The starting design was a 70-residue minibinder directed at bacterial D,D-heptose 1,7-bisphosphate phosphatase.

Target sequence: MANELSAAVFIDRDGTIIEDADYCSHPKQVKVLPGVPEALRRLRSKGFKLIVITNQSGIGRGFFTVDEYRSVESEVSRQLGHGLIDATYFCPDVPGQHSSHRKPSPGMILQAKRDYQIDLTRSFFIGDKEIDVECGRNAGVRTIRVQTGFDRDISGSAADWTTKDLPAAAQIILGQRL

Starting design: MKKKYFKIKEEEYDDDGDGTVTSYWVVVEVDEDGNVVDYPPHPFSTNNEEVAKRELEYWEELEEEKLKKQ

A model of the two together, with the target as the first chain:
Amino acid sequence: MANELSAAVFIDRDGTIIEDADYCSHPKQVKVLPGVPEALRRLRSKGFKLIVITNQSGIGRGFFTVDEYRSVESEVSRQLGHGLIDATYFCPDVPGQHSSHRKPSPGMILQAKRDYQIDLTRSFFIGDKEIDVECGRNAGVRTIRVQTGFDRDISGSAADWTTKDLPAAAQIILGQRL
Amino acid sequence: MKKKYFKIKEEEYDDDGDGTVTSYWVVVEVDEDGNVVDYPPHPFSTNNEEVAKRELEYWEELEEEKLKKQ
């Protein structure tokens, strides 16, 4: 029973689940993108753990506190439906700081693998930036890049798939042989 | 020097109106009176209390090992 590993969908927050609001620090800035809650529910109904992986350097830079970040996280959860996301891993480290967890380092994915007993070979990473693709590849998960963030130029992306948004990414995942 | 103390903090939500409560858990650092004073490095939230309990044990074990090296 407990000897089987779970598959996961790792998901970036800003530009993938919600509209990217530069250094989002307040619940009023949260806008879940069209179709995202239903897409995530479909993935969950197929047994995927749903795990958010997000860099939050605004904390390390002092632009907002962990508590302000958590108020944003709570509003995201409310708009999605509480309980839909299994876990949210966030990294407050600033760019250029040595960090085992800040994407593209796979540290947050590897932590989630341990915490949730994840089979990374059956797992996917959905993100809107090439650092998300690099993070997923560094961890050995298949990657899907979406075009809902600030950097929509997907030419030259190393992702296994490129598509328009998270609902379309979910369709790709659901079409894979289980 | 001073030993850090940790606990898990629960945040409860009644988000569907049917009386069902959804909880998220996070490990926090507390003072001797139990007040939240900080977060451990690379904090995360989870809808699984057992995951949070394992994370709590990790930080408690790491603190114990740190004190042994003094």

The binder's third strand lay alongside the target strand containing Thr88, joined to it backbone to backbone. Its first and second strands faced the target helix bearing Arg70 and Ser74 and the loop around His82, while its helix rested against the target's Asp115 and Tyr116. All structures and binding outcomes here came from computation, not experiment. Each candidate was compared with the template, meaning the best design up to that point.

## Candidate 1: V36E

The binder's Val36, in a loop, had no consistent contact with the target. Carrying V36E, the binder was predicted to interact more strongly, and this became the template. Glu36 only grazed the target's Arg70, but elsewhere the binder's Pro43 gained a backbone hydrogen bond with Phe90, and its His42 exchanged Asp93 for His101 and Gln111 as hydrogen-bond partners. A negative charge near the arginine may have helped, though so light a contact left the reason uncertain.

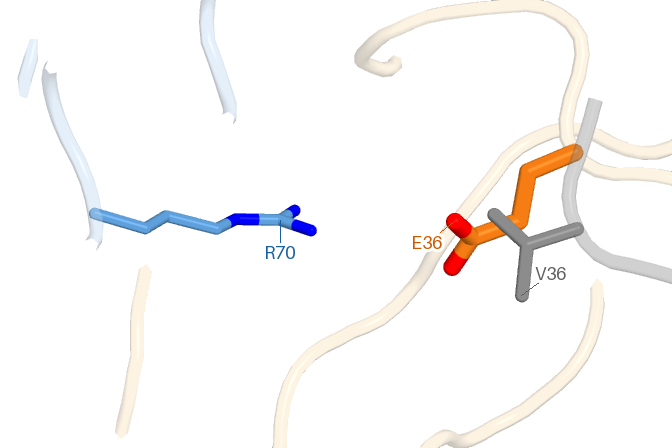
V36E beside the target's Arg70, with the old side chain gray, the new one orange and target residues blue. Each close-up shows one of several predicted models, with close polar atoms joined by dashes; the text goes by what most predictions agree on, which may be fewer bonds.

## Candidate 2: S45T

Ser45, on the binder's third strand, hydrogen-bonded to the target's Glu73 and paired with the backbone of Thr88. With S45T, the modelled complex formed about as readily, and the template stayed. Thr45 kept these bonds and also packed against Glu73, while the binder's Pro43, Thr46 and Asn47 each gave up some contact. The extra methyl group apparently brought no net benefit.

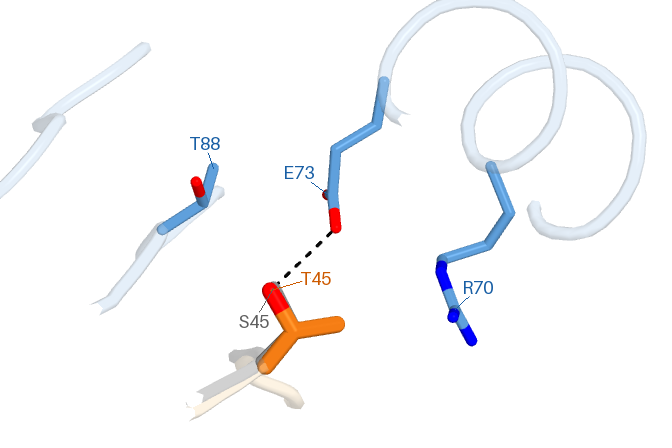
S45T with the target's Arg70, Glu73 and Thr88.

## Candidate 3: Y24W

Tyr24, on the binder's second strand, lay against the target's Gly83 and hydrogen-bonded to the backbone of Gly83 and Ile85. The computed binding call for Y24W was a loss, so it was dropped. Trp24 made no lasting contact. Tryptophan is larger and lacks the hydroxyl, which had probably anchored tyrosine to this loop.

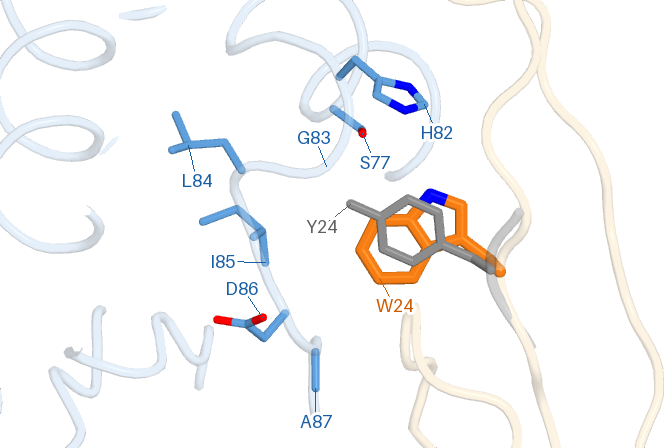
Y24W beside the target segment from His82 to Ala87.

## Candidate 4: N47R

Asn47, just past the binder's third strand, hydrogen-bonded to the backbone of the target's Gly83, and both packed and paired backbones with Asp86. The N47R variant's predicted affinity sank below the template's, and asparagine stayed. Arg47 preserved the pairing and touched both residues, but lost the bond to Gly83 and formed no salt bridge with Asp86. A short amide seemed to fit here better than a long, charged side chain.

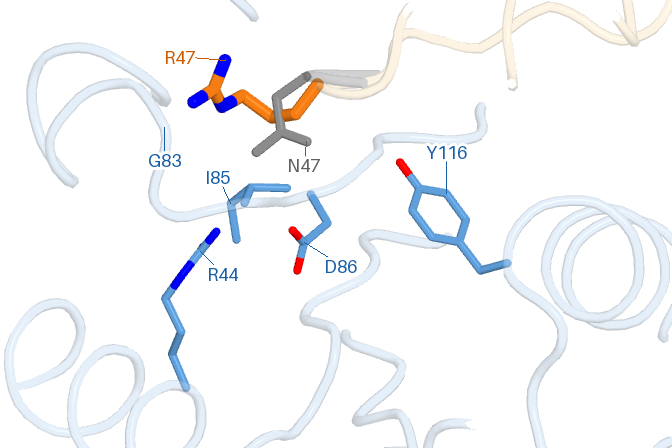
N47R with the target's Gly83, Ile85 and Asp86.

## Candidate 5: V28T

Val28, on the binder's second strand, did not regularly touch the target. Once V28T was made, the binder was expected to grip far more loosely, and the mutation was discarded. The complex could not be modelled with confidence. Interface contacts did not explain this, although a hydroxyl in place of a methyl might have unsettled the binder's own packing.

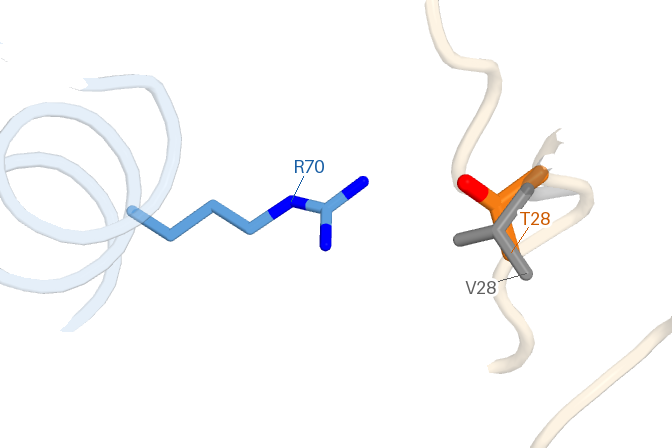
V28T laid onto the template's pose, with the target's Arg70.

## Candidate 6: Y58E

Tyr58, in the binder's helix, brushed the target's Arg114. Variant Y58E behaved in the prediction much like the template and was not adopted. Glu58 formed a salt bridge with Arg114, while the binder's Thr46 lost a hydrogen bond to the backbone of Asp86. A salt bridge at an interface's edge competes with water, which may be why this one added nothing overall.

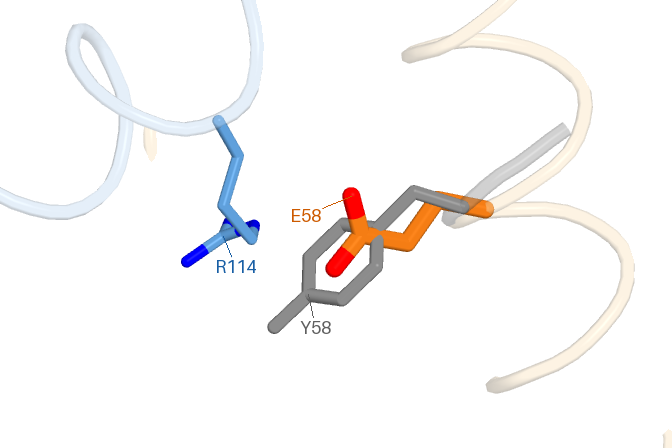
Y58E facing the target's Arg114.

## Candidate 7: P43F

Pro43, in the loop entering the binder's third strand, packed against the target's Phe90 and Pro92 and shared a backbone hydrogen bond with Phe90. Carrying P43F, the binder had a far weaker predicted interaction, and proline was retained. No reliable placement on the target emerged. Proline's compact ring restricts the backbone and may have held this loop in shape for pairing.

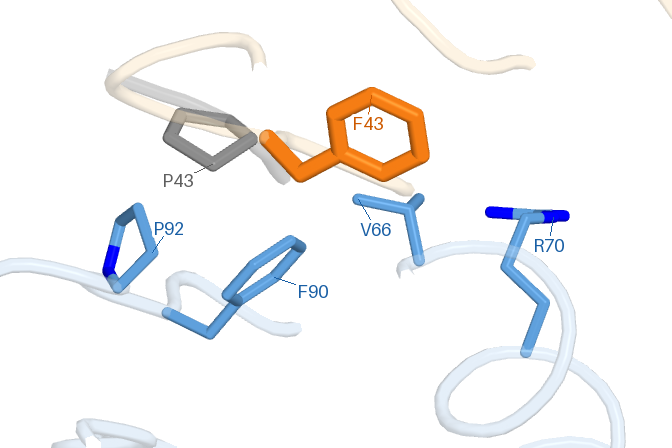
P43F among the target's Val66, Arg70, Phe90 and Pro92.

## Candidate 8: Y13K

Tyr13, on the binder's first strand, rested on the target's Ser74 and His82. With Y13K, the complex was computed to form about as readily, leaving the template unchanged. Lys13 covered the same residues and hydrogen-bonded to Ser74. Its long carbon chain evidently could stand in for the aromatic ring.

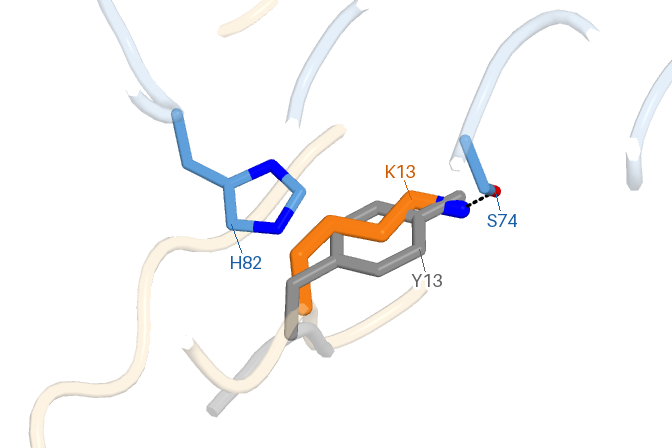
Y13K with the target's Ser74 and His82.

## Candidate 9: V26E

Val26, on the binder's second strand, made only glancing contact with the target's Arg70. The predicted binding call for V26E was a large gain, and this candidate became the template. Glu26 formed a salt bridge with Arg70. The binder's Glu11 lost its own bridge to that arginine, and its Lys9 now packed there. Position 26 probably presented a carboxylate to Arg70 from a better location than position 11 did.

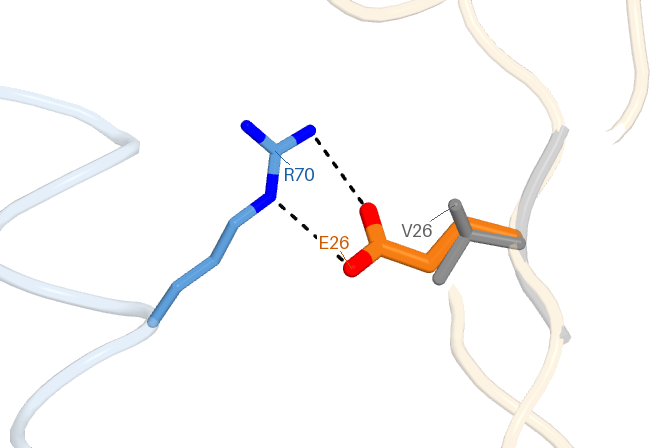
V26E facing the target's Arg70.

## Candidate 10: Y24W

In the new template, the binder's Tyr24 still lay on the target's Gly83 and bonded to the backbone of Gly83 and Ile85. The Y24W variant's modelled affinity fell far below the template's, and it was set aside. This time Trp24 packed against Ile85 and Asp86, but the backbone bonds were again missing, and the binder's Tyr13 lost its hydrogen bond to Ser74. Packing apparently could not replace the tyrosine hydroxyl.

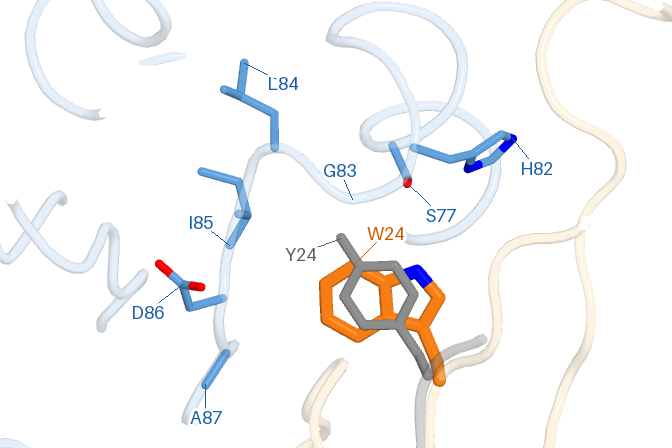
Y24W with the target's Gly83, Ile85 and Asp86.

## Candidate 11: S45T

The binder's Ser45 now engaged the target only through backbone pairing with Thr88. Once S45T was made, the predicted grip was about as tight as before, and serine stayed. Thr45 maintained the pairing, although the binder's Lys9 slipped off Arg70. Either small side chain presumably served because the essential contact came from the main chain.

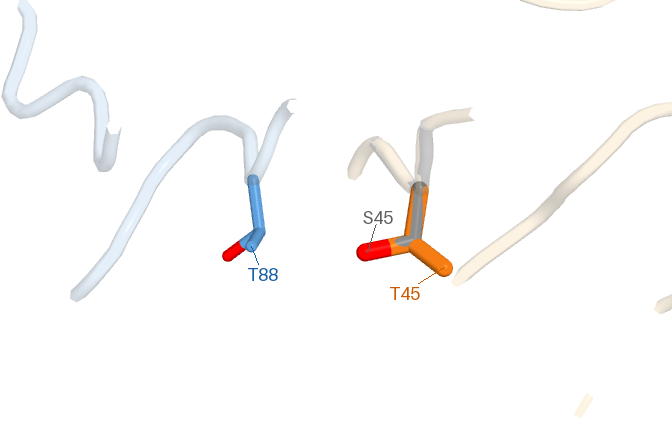
S45T opposite the target's Thr88.

## Candidate 12: K9M

Lys9, on the binder's first strand, packed against the target's Arg70, bringing like charges close. Variant K9M was modelled as equivalent to the template and was not taken forward. Met9 kept the packing without the charge. The repulsion had probably cost little, perhaps because the binder's nearby glutamates offset it.

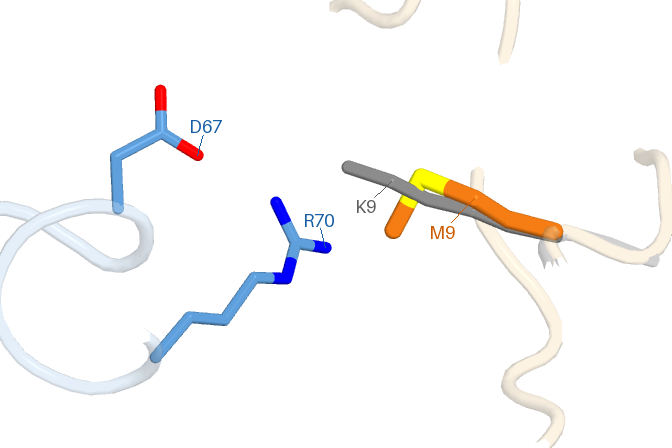
K9M near the target's Asp67 and Arg70.

## Candidate 13: E36V

By now, the binder's Glu36 formed a salt bridge with the target's Arg70. Carrying E36V, a return to the original residue, the binder was predicted to interact more weakly, so glutamate remained. Val36 had no stable contact. The binder's Lys9 also left Arg70 and its Tyr39 left Ile59, though its Ser45 regained the bond to Glu73. This suggested that Glu36 contributed even with Glu26 present.

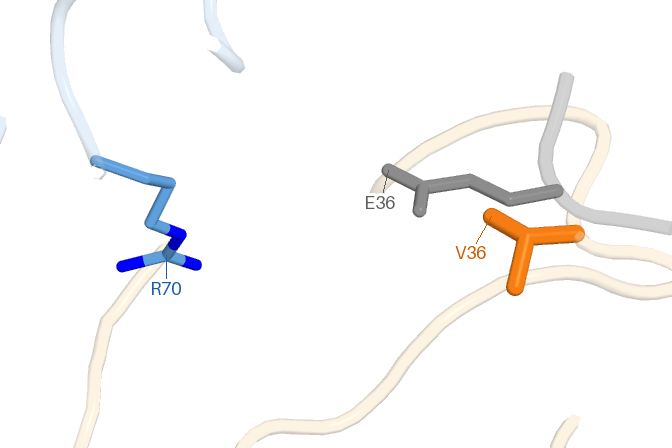
E36V beside the target's Arg70.

## Candidate 14: E55N

Glu55, in the binder's helix, hydrogen-bonded to the target's Gln111 and formed a salt bridge with Arg114, but also pressed against the like-charged Asp115. With E55N, the complex was expected to form about as readily, and the template stood. Asn55 gave up Gln111 and Arg114 but packed against Asp115 and hydrogen-bonded to it, with some contacts shifting elsewhere. Relief from repulsion may have balanced the lost attraction.

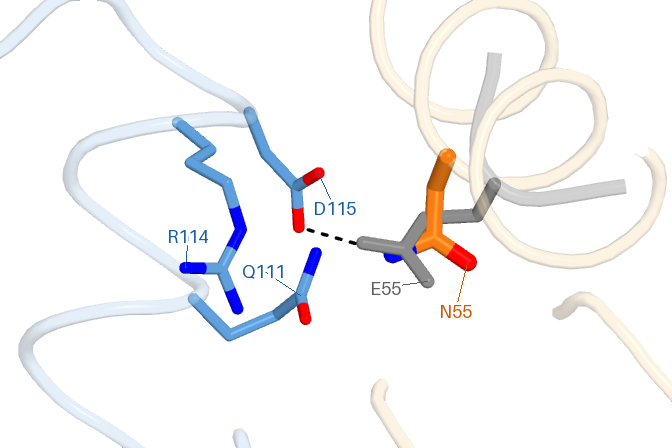
E55N with the target's Gln111, Arg114 and Asp115.

## Candidate 15: E55F

The next mutation also replaced the binder's Glu55, amid the target's Gln111, Arg114 and Asp115. The computed binding call for E55F was a large loss, and it was rejected. Phe55 packed against Gln111 and Asp115 without any polar bond. Farther off, the binder's Tyr13 and Tyr24 lost hydrogen bonds to Ser74 and Gly83, respectively. Since asparagine had been tolerated, the likely trouble was a bulky, nonpolar ring on a polar patch.

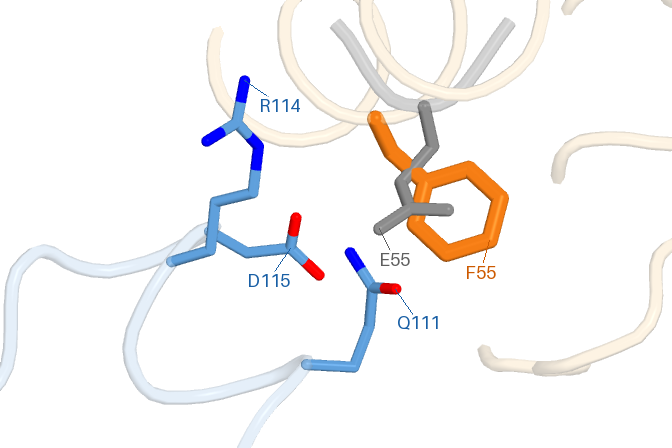
E55F with the target's Gln111, Arg114 and Asp115.

## Candidate 16: P43D

The binder's Pro43 still sat on the target's Phe90 and Pro92, bonded to the Phe90 backbone. The P43D variant's predicted affinity dropped far below the template's, so proline stayed. The model gave no dependable arrangement of the complex. Aspartate is small, so bulk alone was an unlikely explanation at this position. Losing the ring probably mattered, and a charge would also suit these nonpolar neighbors poorly.

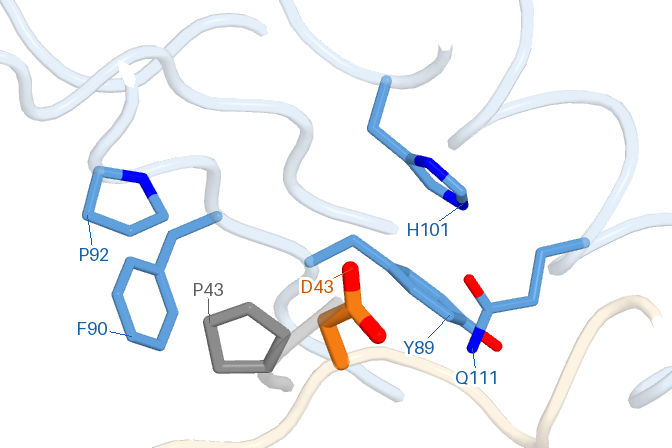
P43D near the target's Tyr89, Phe90, Pro92, His101 and Gln111.

## Candidate 17: P43M

Methionine was next to replace the binder's Pro43 against the target's Phe90 and Pro92. Once P43M was made, the modelled grip was far looser, and the template was kept. The binder shifted on the target, with Met43 touching Val66 and Phe90 but losing Pro92 and the backbone bond. The binder's Tyr13 and Tyr24 lost hydrogen bonds too. Even a flexible, nonpolar side chain did not serve, pointing again to proline's shape and rigidity.

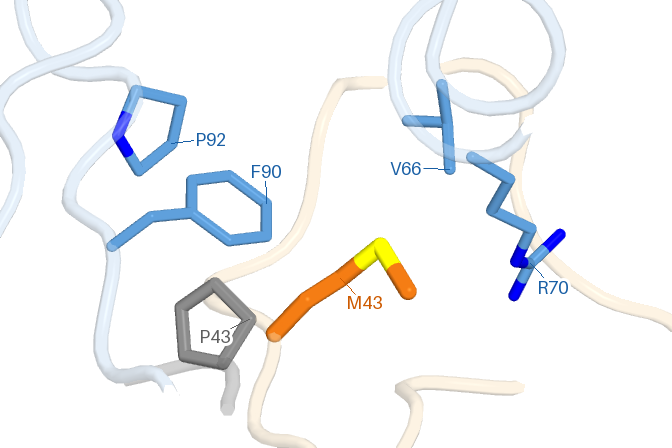
P43M among the target's Val66, Arg70, Phe90 and Pro92.

## Candidate 18: T46S

Thr46, on the binder's third strand, hydrogen-bonded to the target's Tyr116. Variant T46S behaved in the computation as the template's equal and was not adopted. Ser46 made the same bond, suggesting that the hydroxyl did the work and the methyl was dispensable.

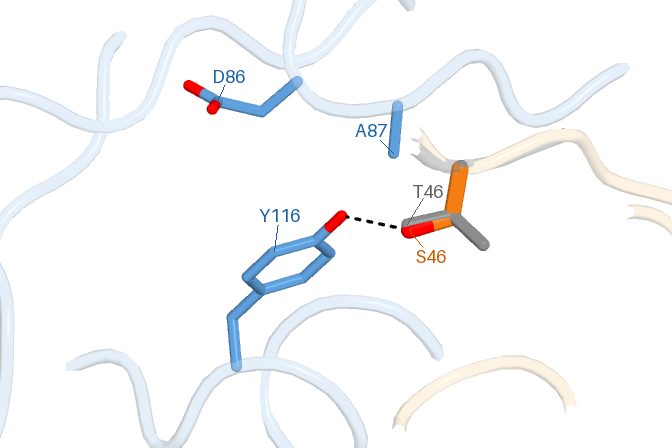
T46S with the target's Asp86, Ala87 and Tyr116.

## What the target favored

The best design was candidate 9, carrying V36E and V26E. Its interface was modelled with confidence, and it was predicted to bind far better than the starting design.

Final design: MKKKYFKIKEEEYDDDGDGTVTSYWEVVEVDEDGNEVDYPPHPFSTNNEEVAKRELEYWEELEEEKLKKQ

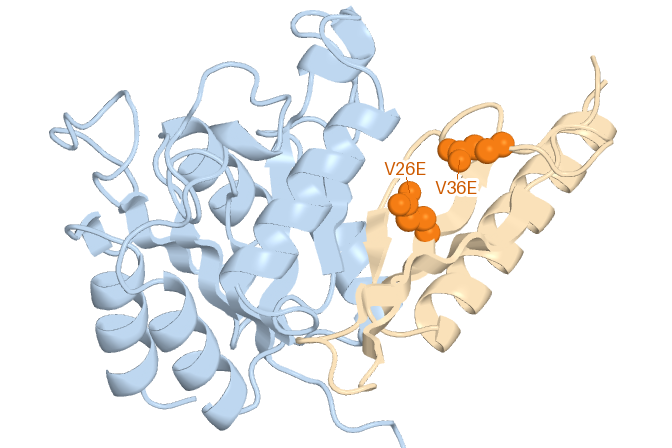
The final complex, with the target pale blue, the binder pale orange and the side chains that differ from the start as orange spheres.

The predictions favored glutamates at binder positions 26 and 36, both reaching the target's Arg70. Charge pairing did not pay everywhere, since adding or removing a salt bridge to the target's Arg114 made little difference.

They also favored preserving the stretch of binder that ran along the target's backbone: proline at 43 against Phe90, serine or threonine at 45 opposite Thr88, a small hydroxyl side chain at 46 for Tyr116, and asparagine at 47 beside Gly83 and Asp86. Binder position 24 was best left as tyrosine, bonded to the target's Gly83 loop, and position 55 needed a polar side chain such as glutamate or asparagine. Binder positions 9, 13 and 58 each tolerated a quite different residue.

The changes to avoid in the binder, by these predictions, were replacing Pro43, or placing tryptophan at 24, arginine at 47, phenylalanine at 55 or threonine at 28, where valine mattered despite having no regular contact with the target.